Interviewer: A leucine juts from a helix of C-type lectin-like 29, from the lobster Homarus americanus, with a phenylalanine beside it and acidic residues nearby. That is our target site.

The target sequence is: MNTLYDTCCQATRTGIKISPPDCEPPFQLIHGSCLFVNNVDTGSWEEMRDICILFGGDLAKIDSADLLDDLIRFIEDNNLNNVHYWIGATDTDHENYWKWTDLTPVTLGARFWAVICPGHNLKPHRDNAAVNCALMDAGYYYMFSDYYCDGHSASLPVGMICQM

The starting binder, an 80-residue minibinder, is: MSEEVREVIEELKEFFERRVERLRERAGESNDSNPENIEAFAERIEEMADLIERAYNEGFEVNAPVRARIFRVLRRRFRR

Predicted complex (target, then binder):
């Protein structure tokens, strides 16, 4: 029996802990990622993305339902529910084809996207070339909604969620 | 450095400086915000503004990762 192999298999119990990396403030560990939920500094999708990029990250890619649930809970538990939040999804390059900022496709459907009442219309809007940026919408329980990228006529200021 | 790049660098610096001011004012007030996270964000913004100013004044030789982030933003702003 190889004693080195046995030692390797047992090391995770005693002396090697899987620790999440420390997040540099203002980023905090949420669902295994360093995320910053910014409700103070608001602006256009492009302005908020610039801040995230300059910090070394980008707007958040929220591609799991569990991450979305954890973010919504974090927003509510910390009283951060006074703004909308830009996220890293847009269809600017290809109308009706939503991509994350890393160019991977965005999952459509009610698991992530708001359903608008009355009418039960599912976001994002189809065939609207003026509405090209995604946010977590305070008016729809922080599910995804599409909006004008400059944020004009928004019912609340729009912050952002950055991801390292 | 072109005049257009200089103007964008000045705009970014002013944008960050105004944000630091507002964030610190809000962190000192009684409100619903989380003042410790607000102050941490303001400190990070101020650090970034200082790095941008240094890169502008001394050239973009400060740090390759920081330079790359600045140039990503510059490309986006010139594309617009």
């Amino acid at each position: 029996m190889n004693t080195l192999y046995d030692t390797c298999c047992q090391a995770t119990r005693t002396g090697i802990k899987i620790s999440p990396p420390d997040c540099e403030p203002p980023f905090q560990l949420i669902h295994g990622s360093c995320l910053f939920v910014n409700n103070v500094d608001t602006g256009s999708w492009e302005e908020m993305r610039d801040i995230c990029i300059l910090f070394g990250g980008d707007l958040a890619k929220i591609d799991s339902a569990d991450l979305l649930d954890d973010l919504i809970r974090f927003i509510e538990d910390n009283n951060l529910n006074n703004v909308h939040y830009w996220i890293g999804a847009t269809d600017t390059d290809h109308e009706n084809y939503w991509k994350w900022t890393d160019l991977t496709p965005v999952t459509l459907g009610a698991r992530f996207w708001a359903v608008i009442c009355p009418g039960h219309n599912l976001k994002p809007h189809r065939d609207n070339a003026a509405v090209n940026c995604a946010l977590m919408d305070a008016g729809y329980y922080y599910m995804f909604s599409d909006y004008y990228c400059d944020g004009h006529s928004a019912s609340l200021p729009v912050g952002m969620i950055c991801q390292m | 450095m072109s005049e257009e790049v200089r103007e964008v660098i000045e705009e970014l610096k002013e944008f960050f400086e105004r944000r630091v001011e507002r964030l610190r004012e809000r962190a000192g007030e009684s409100n619903d915000s989380n003042p410790e996270n607000i102050e941490a964000f303001a400190e990070r913004i101020e650090e970034m503004a200082d790095l941008i100013e240094r890169a502008y004044n001394e050239g973009f030789e400060v740090n390759a990762p920081v330079r790359a982030r600045i140039f990503r933003v510059l490309r986006r702003r010139f594309r617009r």

What kind of evidence do we have?

Designer: All structures and binding outcomes here are computational estimates, and none has been measured.

Interviewer: The first design combines R19N and V73H. What do the original residues touch, and what happens?

Designer: Binder R19 forms a salt bridge with target D41 and a hydrogen bond to the T42 backbone, while binder V73 rests against target D50, I53 and L54. Predicted affinity falls sharply, and no reliable pose emerges. Either mutation could be responsible. The starting binder remains the current lead.

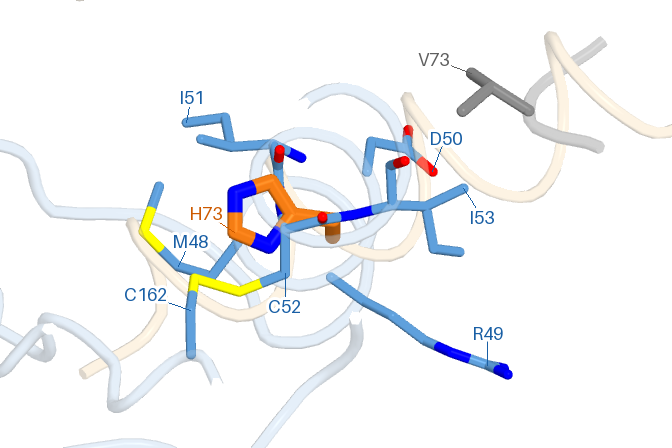
V73H is overlaid on the earlier pose near target D50 and I53, with the old side chain gray, the new one orange and target residues blue. Throughout, dashed lines are the polar contacts of just the one model drawn; the text counts only contacts that most of the models share.

Interviewer: What about R22K with N37L?

Designer: Neither original residue, on binder helices 1 and 2 respectively, holds a steady target contact. Predicted binding is improved, and both mutations carry forward. Binder L37 now meets target P26 and F36, while K22 makes no lasting contact. Added hydrophobic burial is the likely reason, though neither mutation is tested alone.

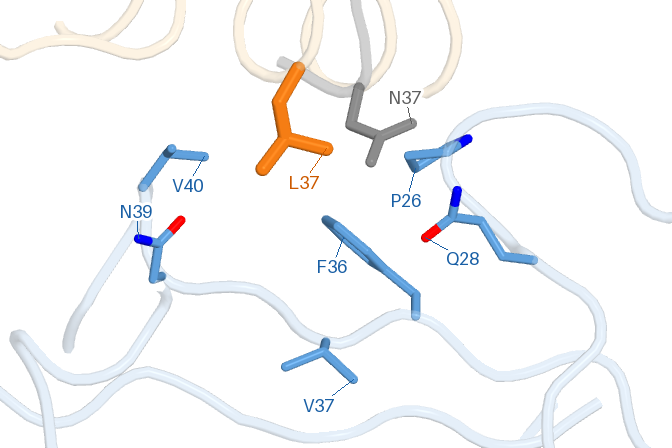
N37L is shown with target P26, F36 and V40.

Interviewer: How do R26M and M48L fare?

Designer: Binder R26 touches target V40 and hydrogen-bonds to its backbone; binder M48 lies against target L54 and F55. The pair is expected to reduce affinity and is dropped. Both replacements keep their neighbors, but methionine cannot supply that hydrogen bond, which may contribute.

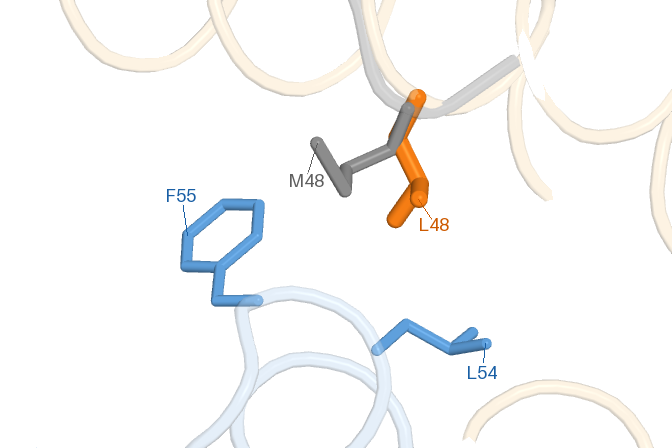
M48L is shown beside target L54 and F55.

Interviewer: And F16L together with F41H?

Designer: Binder F16, on helix 1, touches target L54. Binder F41, on helix 2, sits among target F36, N38, V40, D41, I51 and F55. Predicted affinity rises greatly, making this the current lead. L16 still reaches target L54, H41 hydrogen-bonds to target D41, and binder R19 gains a salt bridge to target E47. Histidine plausibly suits this partly polar patch, but the credit cannot be divided between the mutations.

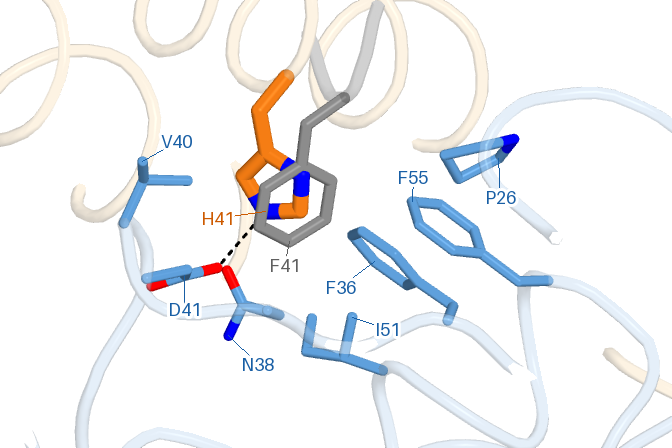
F41H is shown among target F36, V40, D41 and F55.

Interviewer: What does R76E do?

Designer: Binder R76, on helix 3, pairs with target E46 and D50, although it lies near the target's positive R49. Predicted binding is reduced, so arginine stays. Glutamate pairs with R49 but gives up both acidic partners, suggesting that this patch prefers a positive charge overall.

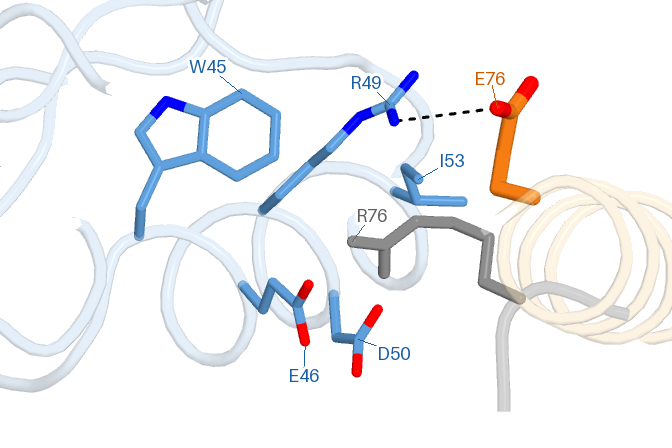
R76E is shown with target E46, R49 and D50.

Interviewer: What happens with A49L?

Designer: Binder A49, on helix 2, has no stable target contact. The mutation is expected to enhance affinity and joins the current lead. Leucine makes no steady contact either, but binder L23, L37 and A40 gain contacts with target V40, P26 and P25, respectively. The effect may be indirect, through how the binder's helices settle together.

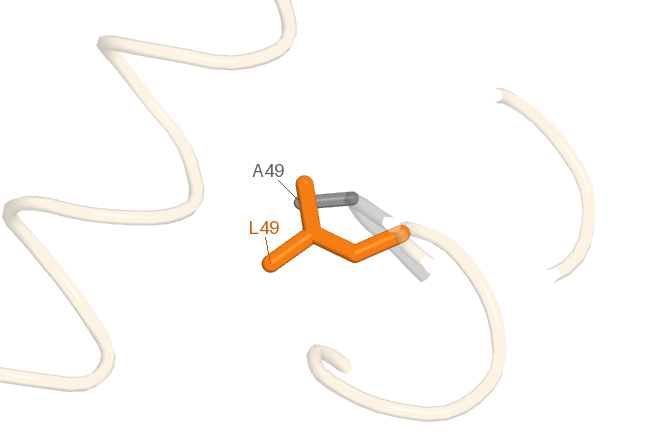
A49L is shown with no target residue close enough to draw.

Interviewer: How about F15Y with A40L?

Designer: Binder F15 leans on target E47 and I51, and binder A40 on target P25 and P26. Predicted affinity falls, and neither is kept. Y15 only grazes target E47, while L40 retains both prolines, but binder L37 and R44 lose target P26. The added hydroxyl or the bulkier leucine could be disturbing the fit.

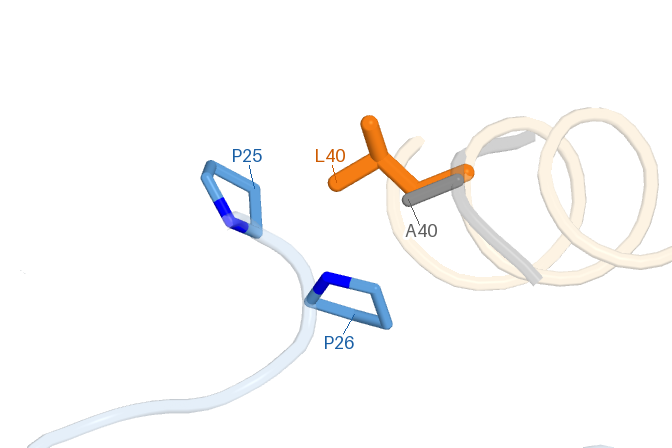
A40L is shown beside target P25 and P26.

Interviewer: And if A40L comes with V73I?

Designer: Binder A40 adjoins those prolines, and V73, on helix 3, contacts target D50, I53 and L54. Predicted binding is reduced, so the current lead stands. Both replacements keep their partners, but binder R44 loses its hydrogen bond to the target F55 backbone, and binder R80 its salt bridge to target D50. Extra bulk at either position may displace neighbors.

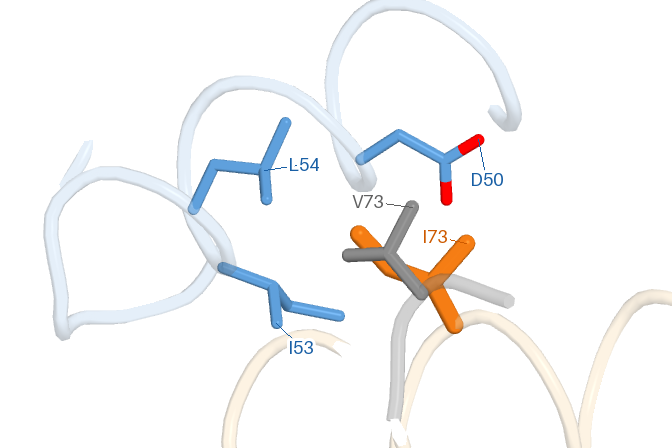
V73I is shown against target D50, I53 and L54.

Interviewer: What comes of L12Y plus R69H?

Designer: Binder L12 just brushes target L54. Binder R69, on helix 3, hydrogen-bonds to that leucine's backbone and lies along target L54, F55 and G56. This design is expected to reduce affinity severely and is discarded. No dependable pose is available to explain why, though losing the arginine's backbone bond is one candidate.

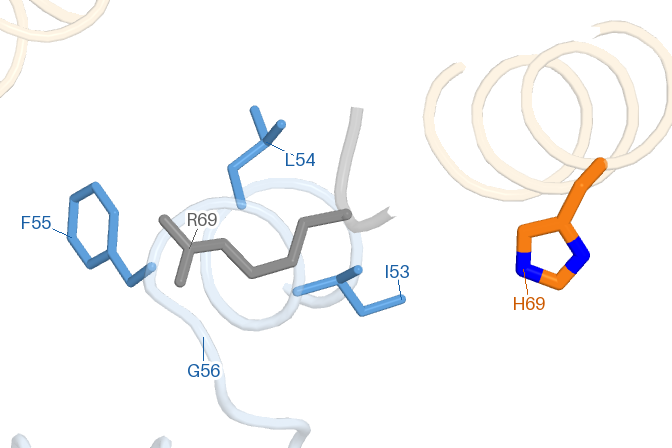
R69H is overlaid on the earlier pose near target L54, F55 and G56.

Interviewer: What about R19Y alone?

Designer: Binder R19, on helix 1, engages target D41 and the T42 backbone. Predicted affinity falls steeply, so R19 stays. Tyrosine lies against target F36 and V40 instead, the pose shifts, and binder helix 2 loses contacts. Arginine's charge and reach probably help position the binder.

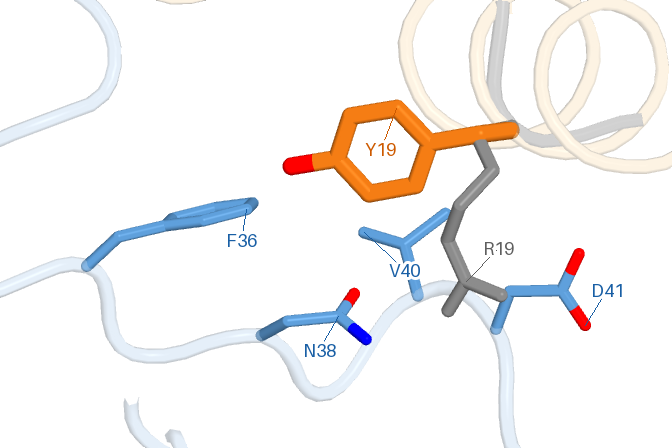
R19Y is shown near target F36, V40 and D41, with the old binder overlaid on the new pose.

Interviewer: How does H41Y with I45Y turn out?

Designer: Binder H41 hydrogen-bonds to target D41 amid F36, V40 and F55, and binder I45 also touches that F55. Predicted binding is reduced, and the pair is dropped. Y41 bonds to target N38 while Y45 takes over target D41, but binder L23, L37 and A40 lose contacts. The larger rings may cost more in fit than their hydrogen bonds return.

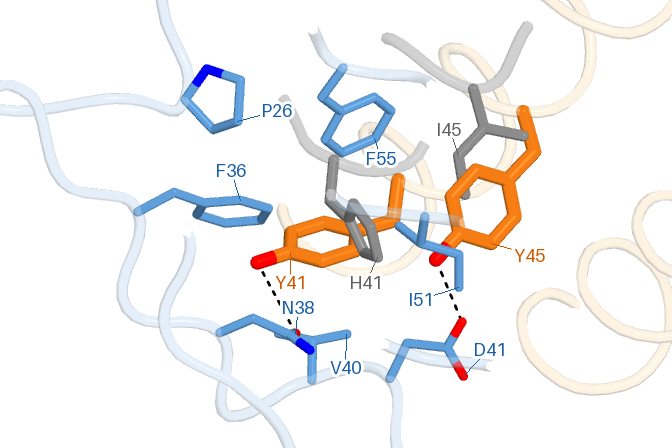
H41Y and I45Y are shown with target N38, D41 and F55.

Interviewer: And N34Q?

Designer: Binder N34, in a loop, skims target L80. Predicted binding is essentially unchanged, and the current lead stays. Glutamine skims target N78 instead, and binder R44 loses its contacts with target P25 and P26. The loop position seems peripheral.

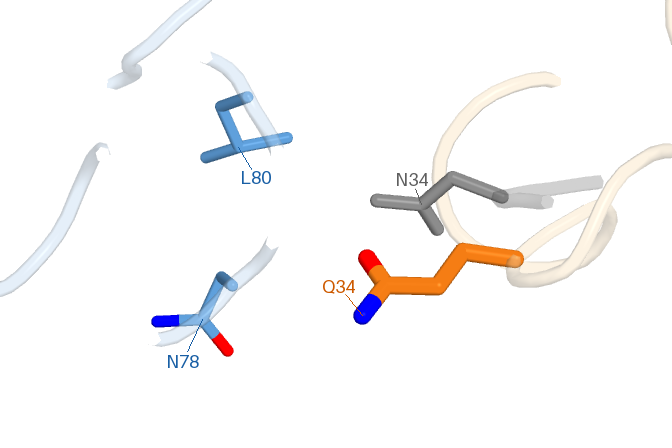
N34Q is shown near target N78 and L80.

Interviewer: What do R72S and R80G do together?

Designer: Binder R72 touches target I53 and pairs with D58; the binder's terminal R80 pairs with target E46 and D50. Predicted affinity falls, so both arginines remain. Serine hardly reaches I53, and glycine holds no steady contact. The lost salt bridges are the likely cause, in unknown shares.

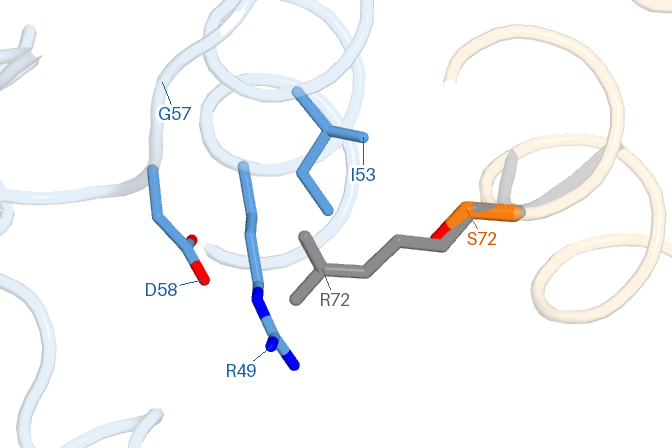
R72S is shown with target R49, I53 and D58.

Interviewer: How does V73A fare?

Designer: Binder V73 spans target D50, I53 and L54. The mutation is expected to reduce affinity and is not kept. Alanine reaches only L54. Since the designs with isoleucine or histidine also fare worse, valine may be the best-fitting size, though those designs carry second mutations.

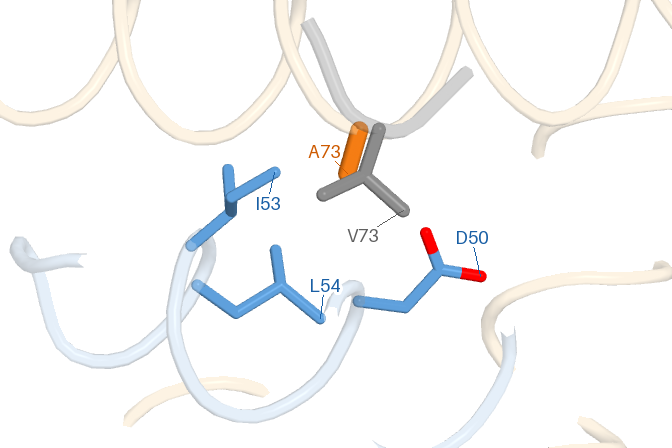
V73A is shown against target D50, I53 and L54.

Interviewer: What happens with R69P?

Designer: Binder R69 runs along target L54, F55 and G56, bonding to the L54 backbone. Predicted binding is greatly reduced, and arginine stays. Proline touches only L54, and binder L37 and A40 lose contact with the target's prolines. The missing hydrogen bond and shorter reach probably matter, and proline may also distort helix 3.

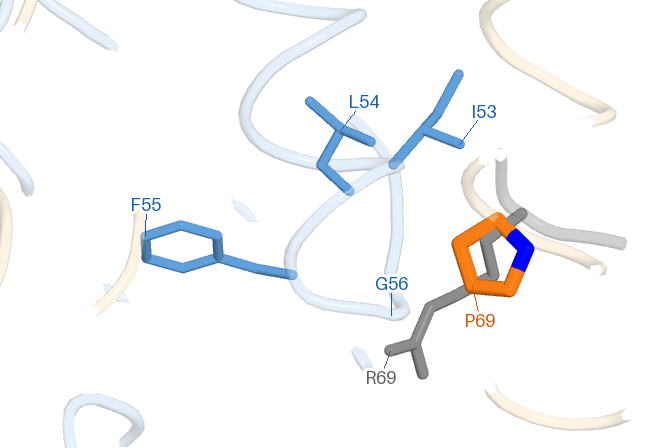
R69P is shown beside target L54, F55 and G56.

Interviewer: And R69H with R80A?

Designer: Binder R69 holds the target L54 backbone, while binder R80 pairs with target E46 and D50. Predicted affinity falls sharply, leaving the current lead in place. The pose shifts, H69 bonds to the target D50 backbone instead, and A80 has no stable contact. Histidine may be too short to replace arginine, though the lost salt bridges could contribute.

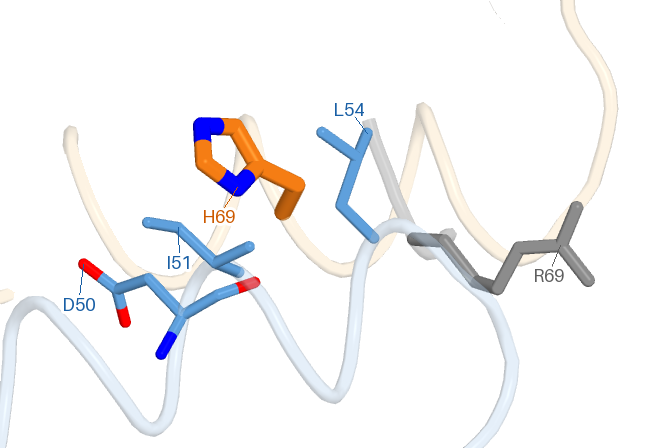
R69H is shown near target D50, I51 and L54, with the old binder overlaid on the new pose.

Interviewer: Which design is best overall?

Designer: The one carrying F16L, R22K, N37L, F41H and A49L. Its modelled interface is confident, and predicted binding is greatly improved over the start.

Its sequence is: MSEEVREVIEELKEFLERRVEKLRERAGESNDSNPELIEAHAERIEEMLDLIERAYNEGFEVNAPVRARIFRVLRRRFRR

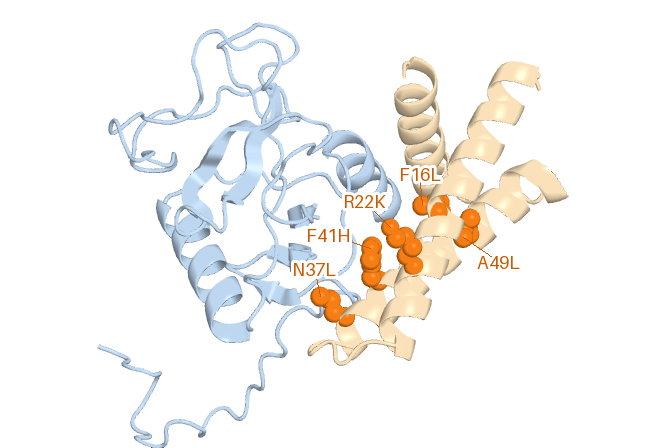
The final complex shows the target in pale blue and the binder in pale orange, with side chains that differ from the start as orange spheres.

Interviewer: So what does this target want from a binder?

Designer: The predictions favor a hydrophobic center bordered by arginines. Binder L16, I45, M48 and V73 cover the target's L54 and F55 patch, and binder L37 covers target P26 and F36. Histidine at binder position 41 offers target D41 a hydrogen bond, while leucine at binder position 49 appears to help indirectly.

The strongest single-mutation evidence supports binder R19, facing target D41 and T42, and binder R69, at the target L54 backbone. Binder R72, R76, R77 and R80 complement the target's acidic E46, D50 and D58. The predictions argue against removing or reversing those charges and against shrinking binder V73. More tentatively, because the mutations come in pairs, they disfavor extra bulk at binder positions 40, 41, 45 and 73.